Designing a nanobody against a putative amino acid metabolism protein from Carnobacteriaceae

Target sequence: MALLQKDHLDGANDWYRMNPSAKKYALRDNGFEETKNGNFQFSRDLEIGKPTSPKLKITISSDLKSLKMSAVTANGLRSVNLYKNDKTAEAREKAEYLLSDFVESNIVEKAND

Starting nanobody, numbered sequentially along the chain: QVQLVESGGGLVRTGGSLRLSCAASGSISDGPSIKWYRQAPGLQREWIATIGRSGRTSYASSVEGRFTGSRENEETVYLYLNNLEPEDTAVYYCEVFNLETMERYWGQGTQVTVSS

A model of the two together, with the target as the first chain:
């Protein structure tokens, strides 16, 4: 999937773009790992202790100007809409906290325009 | 388990300065990001600063330029409050999030009161 100027999780009202002040150290501080191509990836289970837990996945370009985000199934093969019903309420809450955390670390900013 | 203890609050006049500290203990061996929030009477808790693992900082616009965060070590951070105004009166909290457990931990808070 191509990296984008802004993105959102399936079903979410909030859109995000890279913060113009984003720094690589903030990504490393917040659980992103640098890839061979110099991109940064975040991947975490949202529901600890559940084998069916969705994962939050975020990729950020090496120049810190583009991103892609998704919630995916535990095996990573399919997209999950965390907002479809209450079965994913815990995962949704955790994903929203993480995204707010990335805003508060100057990694991303809301792009609801 | 993680325990957080804030200290350094107090009563100060407008234009004054304070240094807050947040000491974390327990299962935080990687020196996680420590965040500062505040809650004024009758308002919701408001994020004001983040001090990252590397010691780098970010701030809410309401305090940028007046407040400065620093990391002393993996367990302790400071928040320097300068040019304080009555609007800065609040209970100040620190918070840690553990990425491996997806759990948030809060301190009990330290009161800052700014008189005119």
């Amino acid at each position: 999937m191509a990296l984008l100027q802004k993105d959102h999780l399936d079903g979410a009202n909030d859109w995000y773009r890279m913060n113009p002040s984003a720094k690589k150290y903030a990504l490393r501080d917040n659980g992103f790992e640098e890839t061979k191509n110099g991109n940064f990836q975040f991947s975490r289970d949202l529901e600890i202790g559940k084998p069916t837990s969705p994962k939050l996945k975020i990729t950020i370009s090496s120049d810190l100007k583009s991103l892609k985000m998704s919630a995916v199934t535990a095996n990573g093969l399919r997209s999950v809409n965390l907002y479809k019903n209450d079965k994913t309420a815990e995962a949704r809450e955790k994903a929203e906290y993480l995204l707010s955390d990335f805003v508060e670390s100057n990694i991303v900013e809301k792009a609801n325009d | 388990q993680v325990q957080l203890v804030e200290s350094g609050g107090g009563l100060v006049r407008t234009g004054g300065s304070l240094r807050l500290s947040c000491a974390a203990s327990g299962s935080i061996s990687d020196g996680p990001s420590i965040k500062w929030y505040r809650q004024a009477p009758g308002l919701q808790r408001e994020w004001i600063a983040t001090i990252g693992r590397s010691g780098r900082t970010s701030y809410a616009s309401s305090v940028e330029g007046r407040f400065t965060g620093s990391r002393e070590n993996e367990e302790t951070v400071y928040l320097y409050l300068n040019n304080l105004e009555p609007e800065d009166t609040a209970v100040y909290y620190c918070e840690v999030f553990n990425l491996e457990t997806m759990e948030r931990y809060w301190g009990q808070g330290t009161q800052v009161t700014v008189s005119s």

All structures and binding outcomes here are computed predictions, and none has been measured in an experiment.

1. What does S33N do in the binder's CDR1? The mutant ranks higher than the starting design. Serine only grazes the target's N30, whereas asparagine hydrogen-bonds to it and to the backbone of the neighboring D29, and the binder's L99 picks up a contact with target R44. The longer amide probably reaches partners that the short hydroxyl cannot. The swap is carried forward.

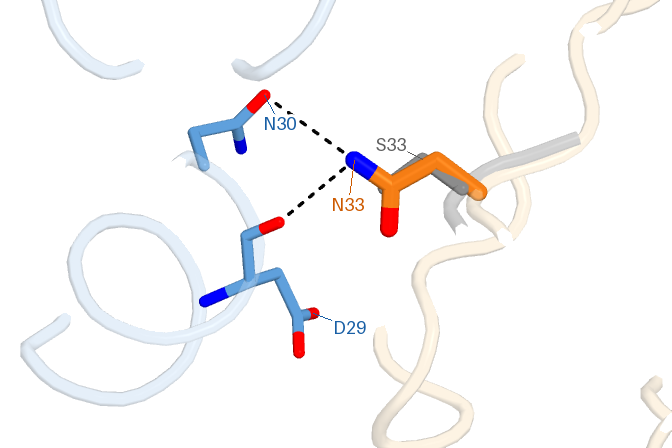
S33N beside target D29 and N30, with the old side chain in gray, the new one in orange and target residues in blue. In every panel, a dashed line is a polar contact in that particular model; some don't hold up in repeat predictions, and the text doesn't count them.

2. How does L99P, in CDR3, compare with the best design so far? It ranks about the same and is not kept. Leucine rests against the target's F42 and R44, while proline hardly reaches R44. The binder's M102 also loses contacts, but its S58 and Y59 gain hydrogen bonds to target S105 and N106, which may compensate.

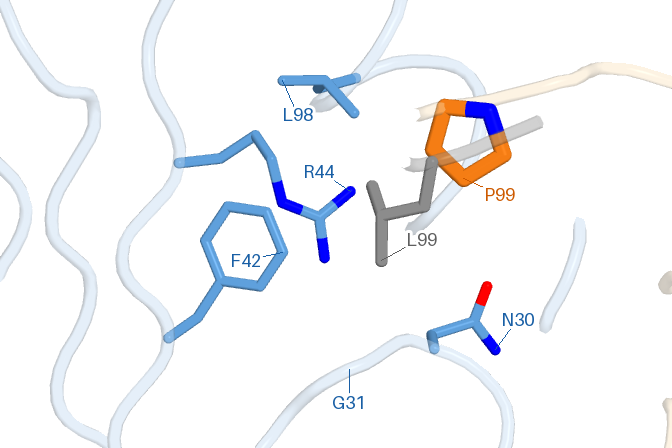
L99P with target N30, G31, F42, R44 and L98.

3. What happens when R56G removes a long, charged side chain from CDR2? This mutant ranks far higher and becomes the best design so far. Arginine lies against the target's Y25, and glycine gives up most of that contact. Nearby, the binder's S58 now presses on target S105 and hydrogen-bonds to its backbone, while binder M102 leaves target R44. Similar shifts bring no gain with L99P, so the contacts alone do not explain the jump. Glycine may relieve crowding or let the loop bend more comfortably.

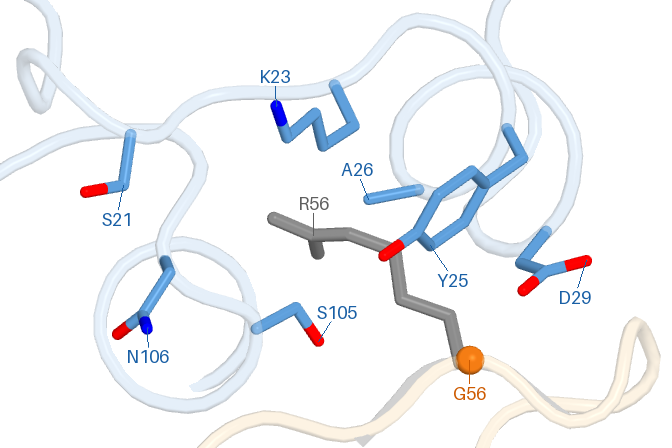
R56G with target residues including K23, Y25, D29, S105 and N106.

4. Does R53K, trading one positive side chain for another in CDR2, make a difference? The ranking stays about level, so arginine remains. Both side chains lie against the target's D29, and a new contact between binder M102 and target L46 brings no clear benefit. Either long, basic residue appears to suit this acidic neighbor.

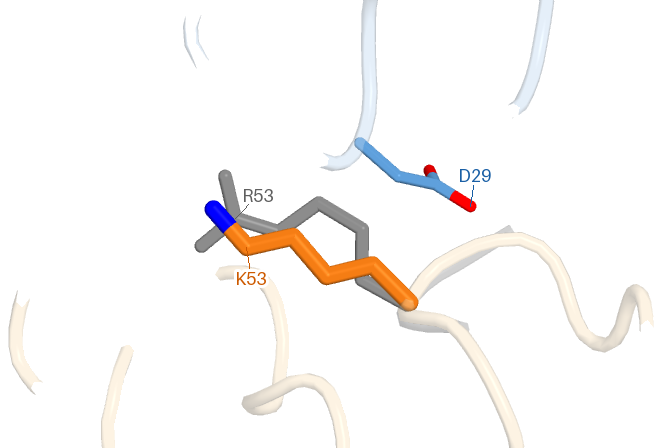
R53K next to target D29.

5. What if K35E reverses a charge at the end of CDR1? The mutant ranks far lower and is dropped. Lysine forms salt bridges with the target's D101 and E104 and a hydrogen bond with Y97, all on one helix. With glutamate, no reliable binding arrangement is predicted. The likely cause is the loss of those bonds, made worse by bringing a negative charge toward two others.

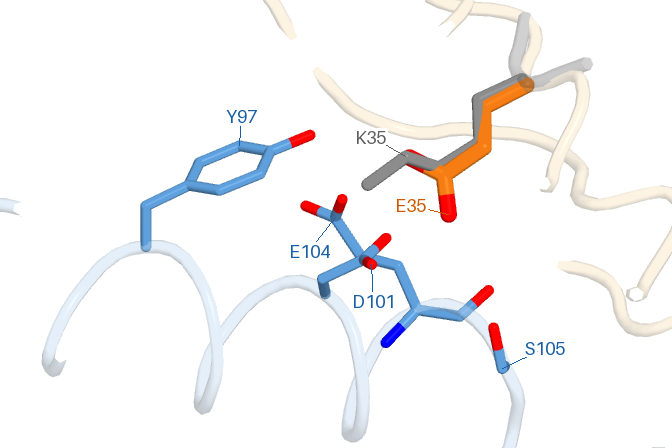
K35E, laid onto the earlier design's pose, with target Y97, D101, E104 and S105.

6. How do R53K/N98I/R104Q fare together, one in CDR2 and two in CDR3? They rank on a par with the best design so far, and none is kept. The binder's K53 lies against target D29 as arginine does, and its position 98 makes no consistent contact with either side chain. Its Q104 preserves arginine's packing on target Y97 and adds a hydrogen bond to it, without lifting the combination.

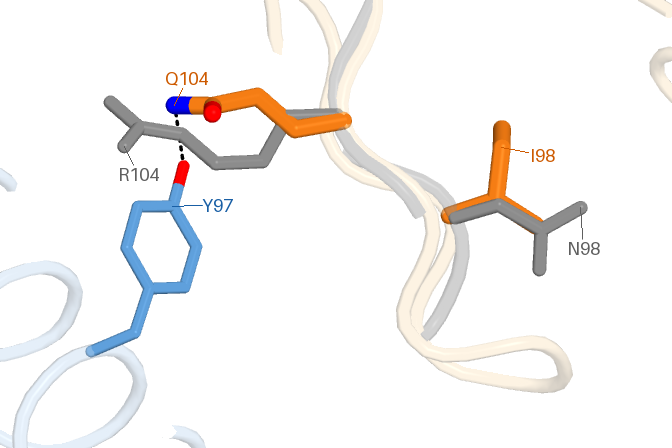
R104Q and N98I, with target Y97.

7. What comes of T57W/Y59F in CDR2, combined with L99S in CDR3? This mutant ranks lower and is set aside. The binder's position 57 only brushes target Y25 before and after, and its F59 gains a backbone hydrogen bond to target N106. Serine at 99 trades leucine's packing on target F42 and R44 for hydrogen bonds to R44 and K94. The binder's F97 and M102 both lose hold of target L98, and M102 loses its bond to K94. Thinner nonpolar packing could explain the drop, but no single swap can be blamed.

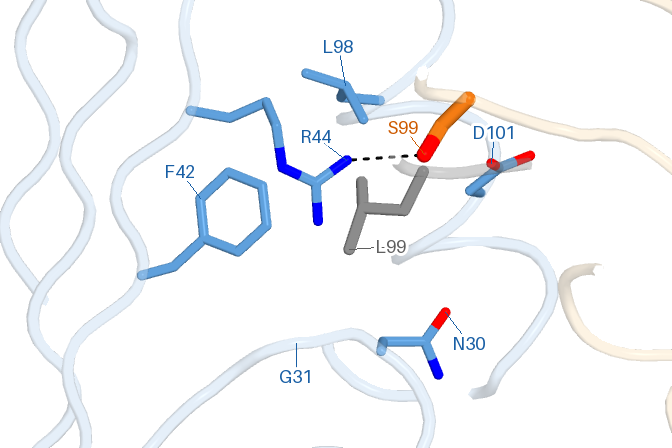
L99S with target residues including F42, R44 and L98.

8. Does the larger ring of Y59W matter in CDR2? The ranking is essentially unchanged, and tyrosine stays. A glancing contact with the target's N106 becomes a hydrogen bond from the binder's backbone. That bond does not use the ring, so the extra bulk seems to have little to do.

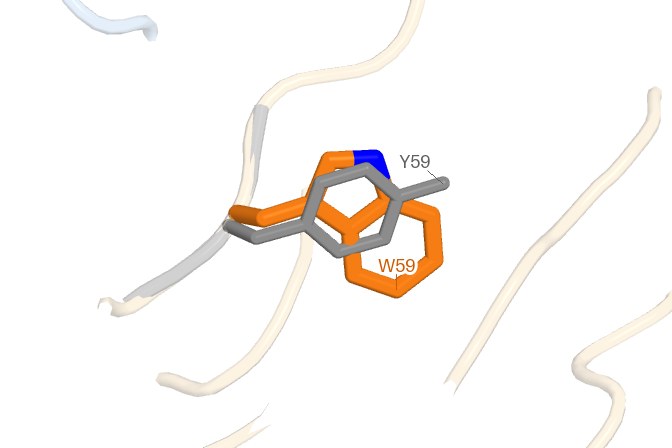
Y59W, with no target residue close enough to be drawn.

9. What about P32N, which replaces a rigid residue in CDR1? The mutant ranks about the same and is not adopted. Neither proline nor asparagine makes a lasting contact with the target. Although this position adjoins the binder's N33, the loop apparently does not need proline's stiffness.

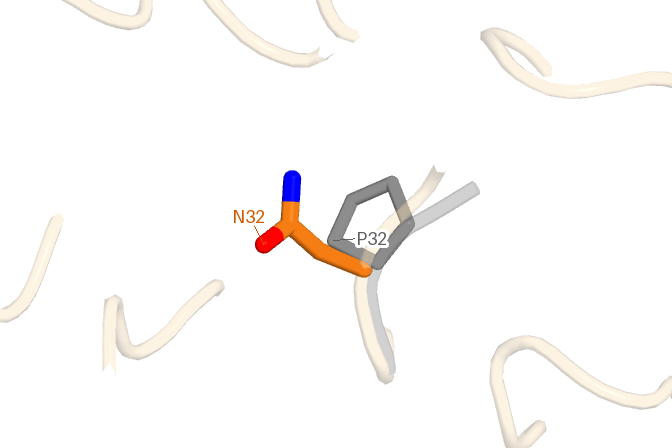
P32N, with no target residue near enough to show.

10. Where does L99V, a shorter nonpolar residue in CDR3, leave the design? It ranks about level, so leucine is retained. Valine gives up the target's F42, keeps R44 and meets L98. Its backbone bonds to target K94 as the binder's M102 stops doing so. New hydrogen bonds from binder W47, T57 and Y59 accompany the swap, yet the rearranged interface does no better.

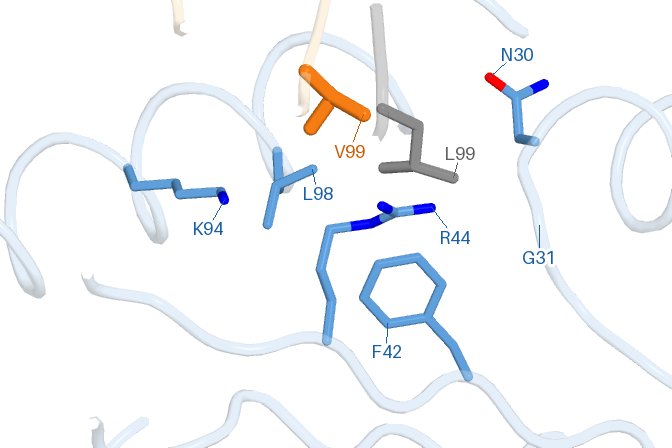
L99V with target residues including F42, R44, K94 and L98.

11. What is the effect of S54V in CDR2? The mutant ranks far lower and is discarded. Serine holds the target's D29 through both its hydroxyl and its backbone, while valine merely skims D29 and Y25. The binder's R53 gains a backbone bond to D29, but its E95 and F97 lose target Y97, and E95 ends up near the like-charged target D101. Removing a small hydrogen-bond donor seems to unsettle the interface well beyond this loop.

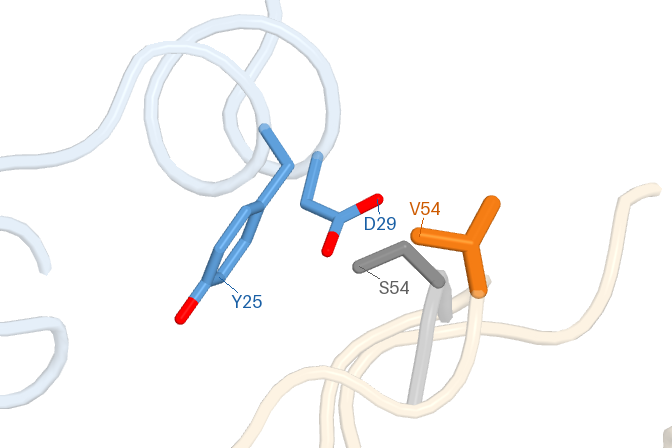
S54V beside target Y25 and D29.

12. How does a polar amide fare in CDR3 with L99Q? There is no real change in rank, and the swap is not kept. Glutamine leaves the target's F42, but packs against R44 and L98 and hydrogen-bonds to R44 and the backbone of N30. Elsewhere a few contacts form, while the bond from binder E95 to target Y97 is lost. Position 99 appears to accept quite different chemistries, perhaps because its surroundings are partly polar and partly oily.

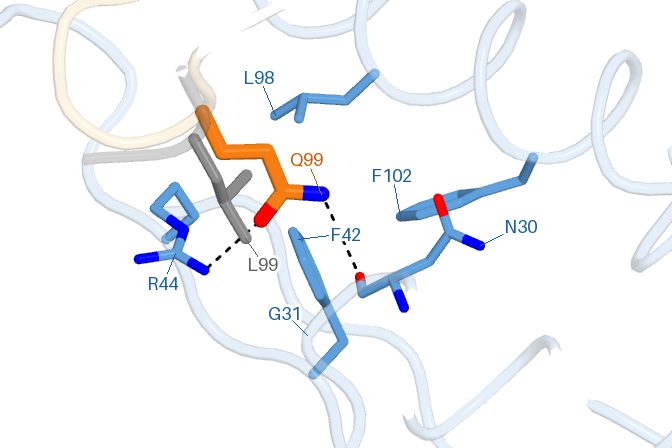
L99Q with target residues including N30, F42, R44 and L98.

13. What do D30G/S58T/R104Q do, with one swap in each CDR? The mutant ranks higher, and all three swaps pass into the best design so far. The binder's position 30 has no regular target contact either way, and its Q104 lies on target Y97 as arginine does. Threonine at 58 keeps serine's packing on target S105 and N106, but its hydrogen bond moves from the backbone of S105 to that of E104. Binder M102 regains target R44, while binder Y37 and T50 lose their contacts with target E104. Threonine's methyl may improve the fit, or glycine may ease CDR1, but the credit cannot be assigned to one swap.

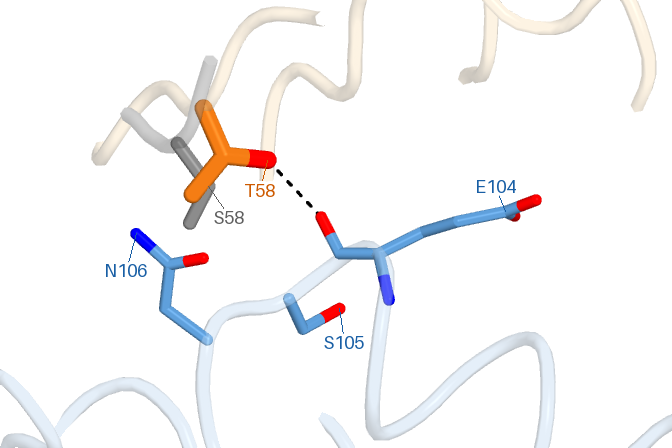
S58T with target E104, S105 and N106.

14. Does Q104I, a nonpolar swap in CDR3, shift the result? The ranking holds about steady, and glutamine stays. Isoleucine rests on the target's Y97 just as glutamine and arginine do. The ring seems content with any of these carbon chains, whatever group they end in.

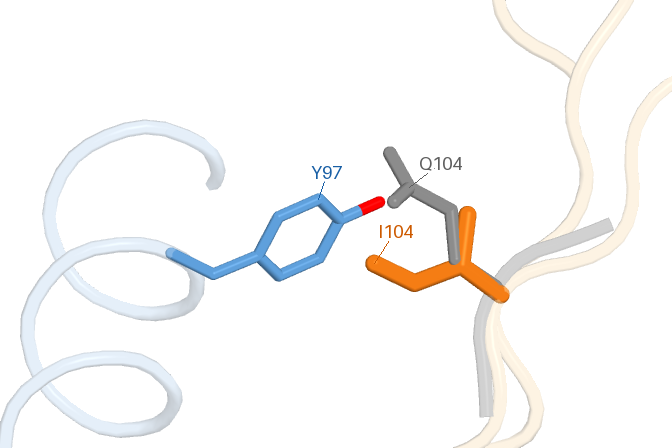
Q104I next to target Y97.

15. What follows when S54E puts an acidic side chain in CDR2? This mutant ranks far lower and is rejected. Glutamate keeps the backbone hydrogen bond to the target's D29 and adds a salt bridge to R28, and binder T50 regains its bond to target E104. However, serine's hydroxyl bond to D29 is gone, and a negative charge now sits against that aspartate. Valine also lacks the hydroxyl, so its loss is a plausible common cause, with repulsion adding to the cost here.

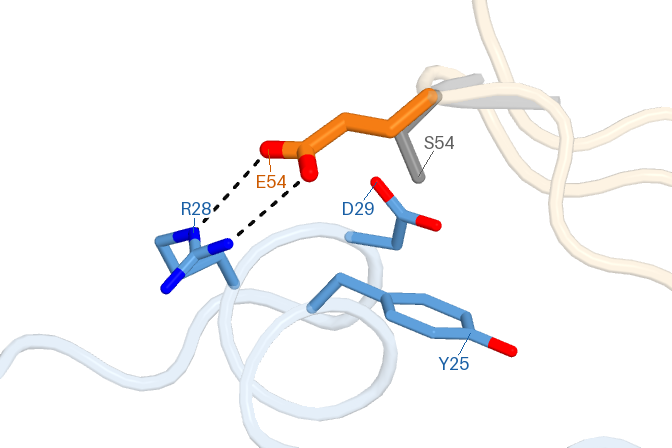
S54E with target Y25, R28 and D29.

16. Does R53K behave differently now that CDR2 carries T58? It again ranks about the same, and arginine is retained. Lysine takes over the contact with the target's D29 and nothing else changes, which supports treating the two as interchangeable here.

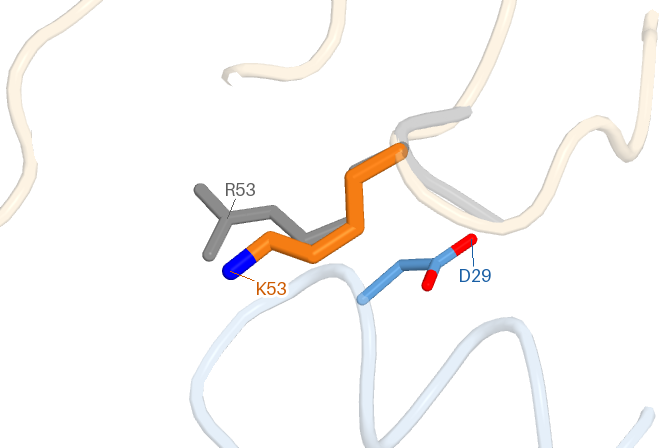
R53K beside target D29.

17. How does N33H in CDR1 work out alongside E100I/Q104I in CDR3? The mutant ranks far lower and is not carried forward. Histidine keeps a hydrogen bond to the target's N30 and adds one to D101, but loses asparagine's bond to the D29 backbone. Isoleucine at binder position 100 forfeits a salt bridge with target R44 and finds no steady partner. Q104I still packs on target Y97 and is neutral alone, so suspicion falls on N33H, E100I or both.

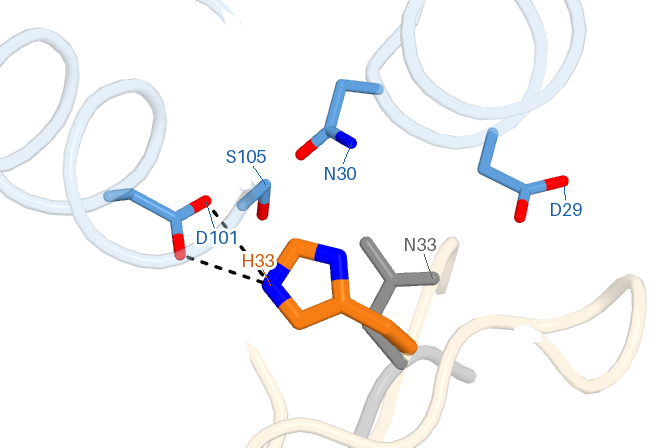
N33H with target D29, N30, D101 and S105.

18. What is the result of K35Y/R53N/S54H, across CDR1 and CDR2? It ranks far lower, leaving the best design so far in place. No dependable complex is predicted, so the new contacts cannot be read. The swaps remove the lysine that pairs with target D101 and E104, along with the arginine and serine that meet target D29. Other swaps at binder positions 35 and 54 are each very costly alone, so either could be responsible.

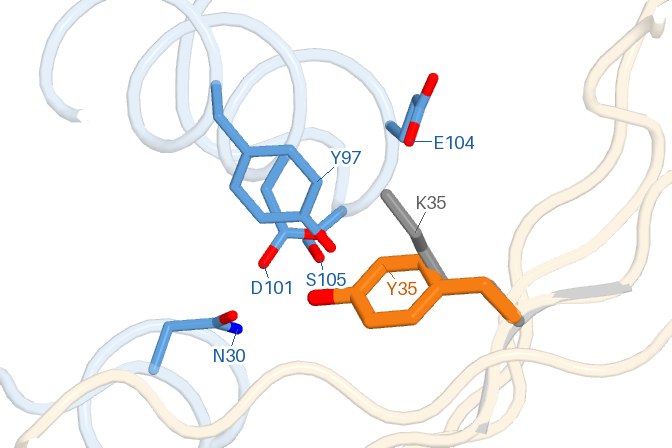
K35Y, laid onto the earlier design's pose, with target N30, Y97, D101, E104 and S105.

The best design overall is mutant 13, which carries D30G/S33N/R56G/S58T/R104Q. It ranks far higher than the starting nanobody, and its interface is predicted with confidence.

Final sequence: QVQLVESGGGLVRTGGSLRLSCAASGSISGGPNIKWYRQAPGLQREWIATIGRSGGTTYASSVEGRFTGSRENEETVYLYLNNLEPEDTAVYYCEVFNLETMEQYWGQGTQVTVSS

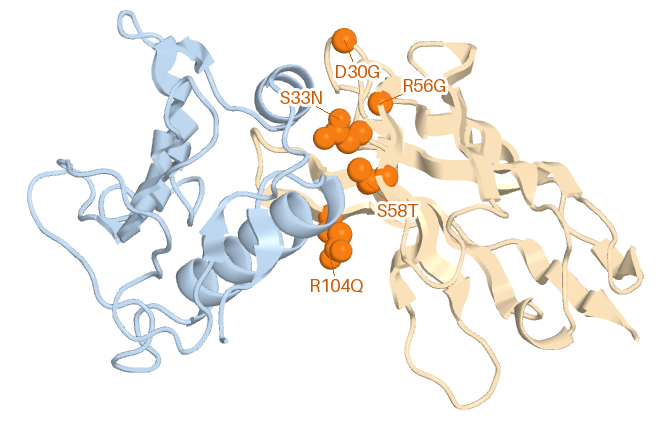
The whole final complex, with the target in pale blue, the binder in pale orange and side chains that differ from the start as orange spheres.

The predictions favor a binder that meets two acidic sites on this target with complementary side chains. At target D101 and E104, that means a positive charge, the binder's K35. At target D29 and N30, it means compact hydrogen-bond donors, the binder's S54 and N33, with arginine or lysine at 53 alongside. In the same CDR2 loop, glycine is strongly preferred to arginine at 56, and T58 fits against target E104 through N106, although its separate benefit is unproven.

CDR3 supplies most of the modelled nonpolar contact. The binder's F97 and M102 cover the target's Y97 and L98, its E95 hydrogen-bonds to Y97, and its E100 pairs with target R44. None of these four is tested alone, so keeping them is the cautious choice. Binder positions 32, 59, 99 and 104 tolerate the single swaps tried but gain nothing from them.

The predictions argue against placing a negative charge opposite either acidic site, or giving up the lysine at binder position 35 or the hydroxyl at 54. They also show little reward for simply adding contacts, since a new hydrogen bond or salt bridge elsewhere does not make up for losing one of those anchors.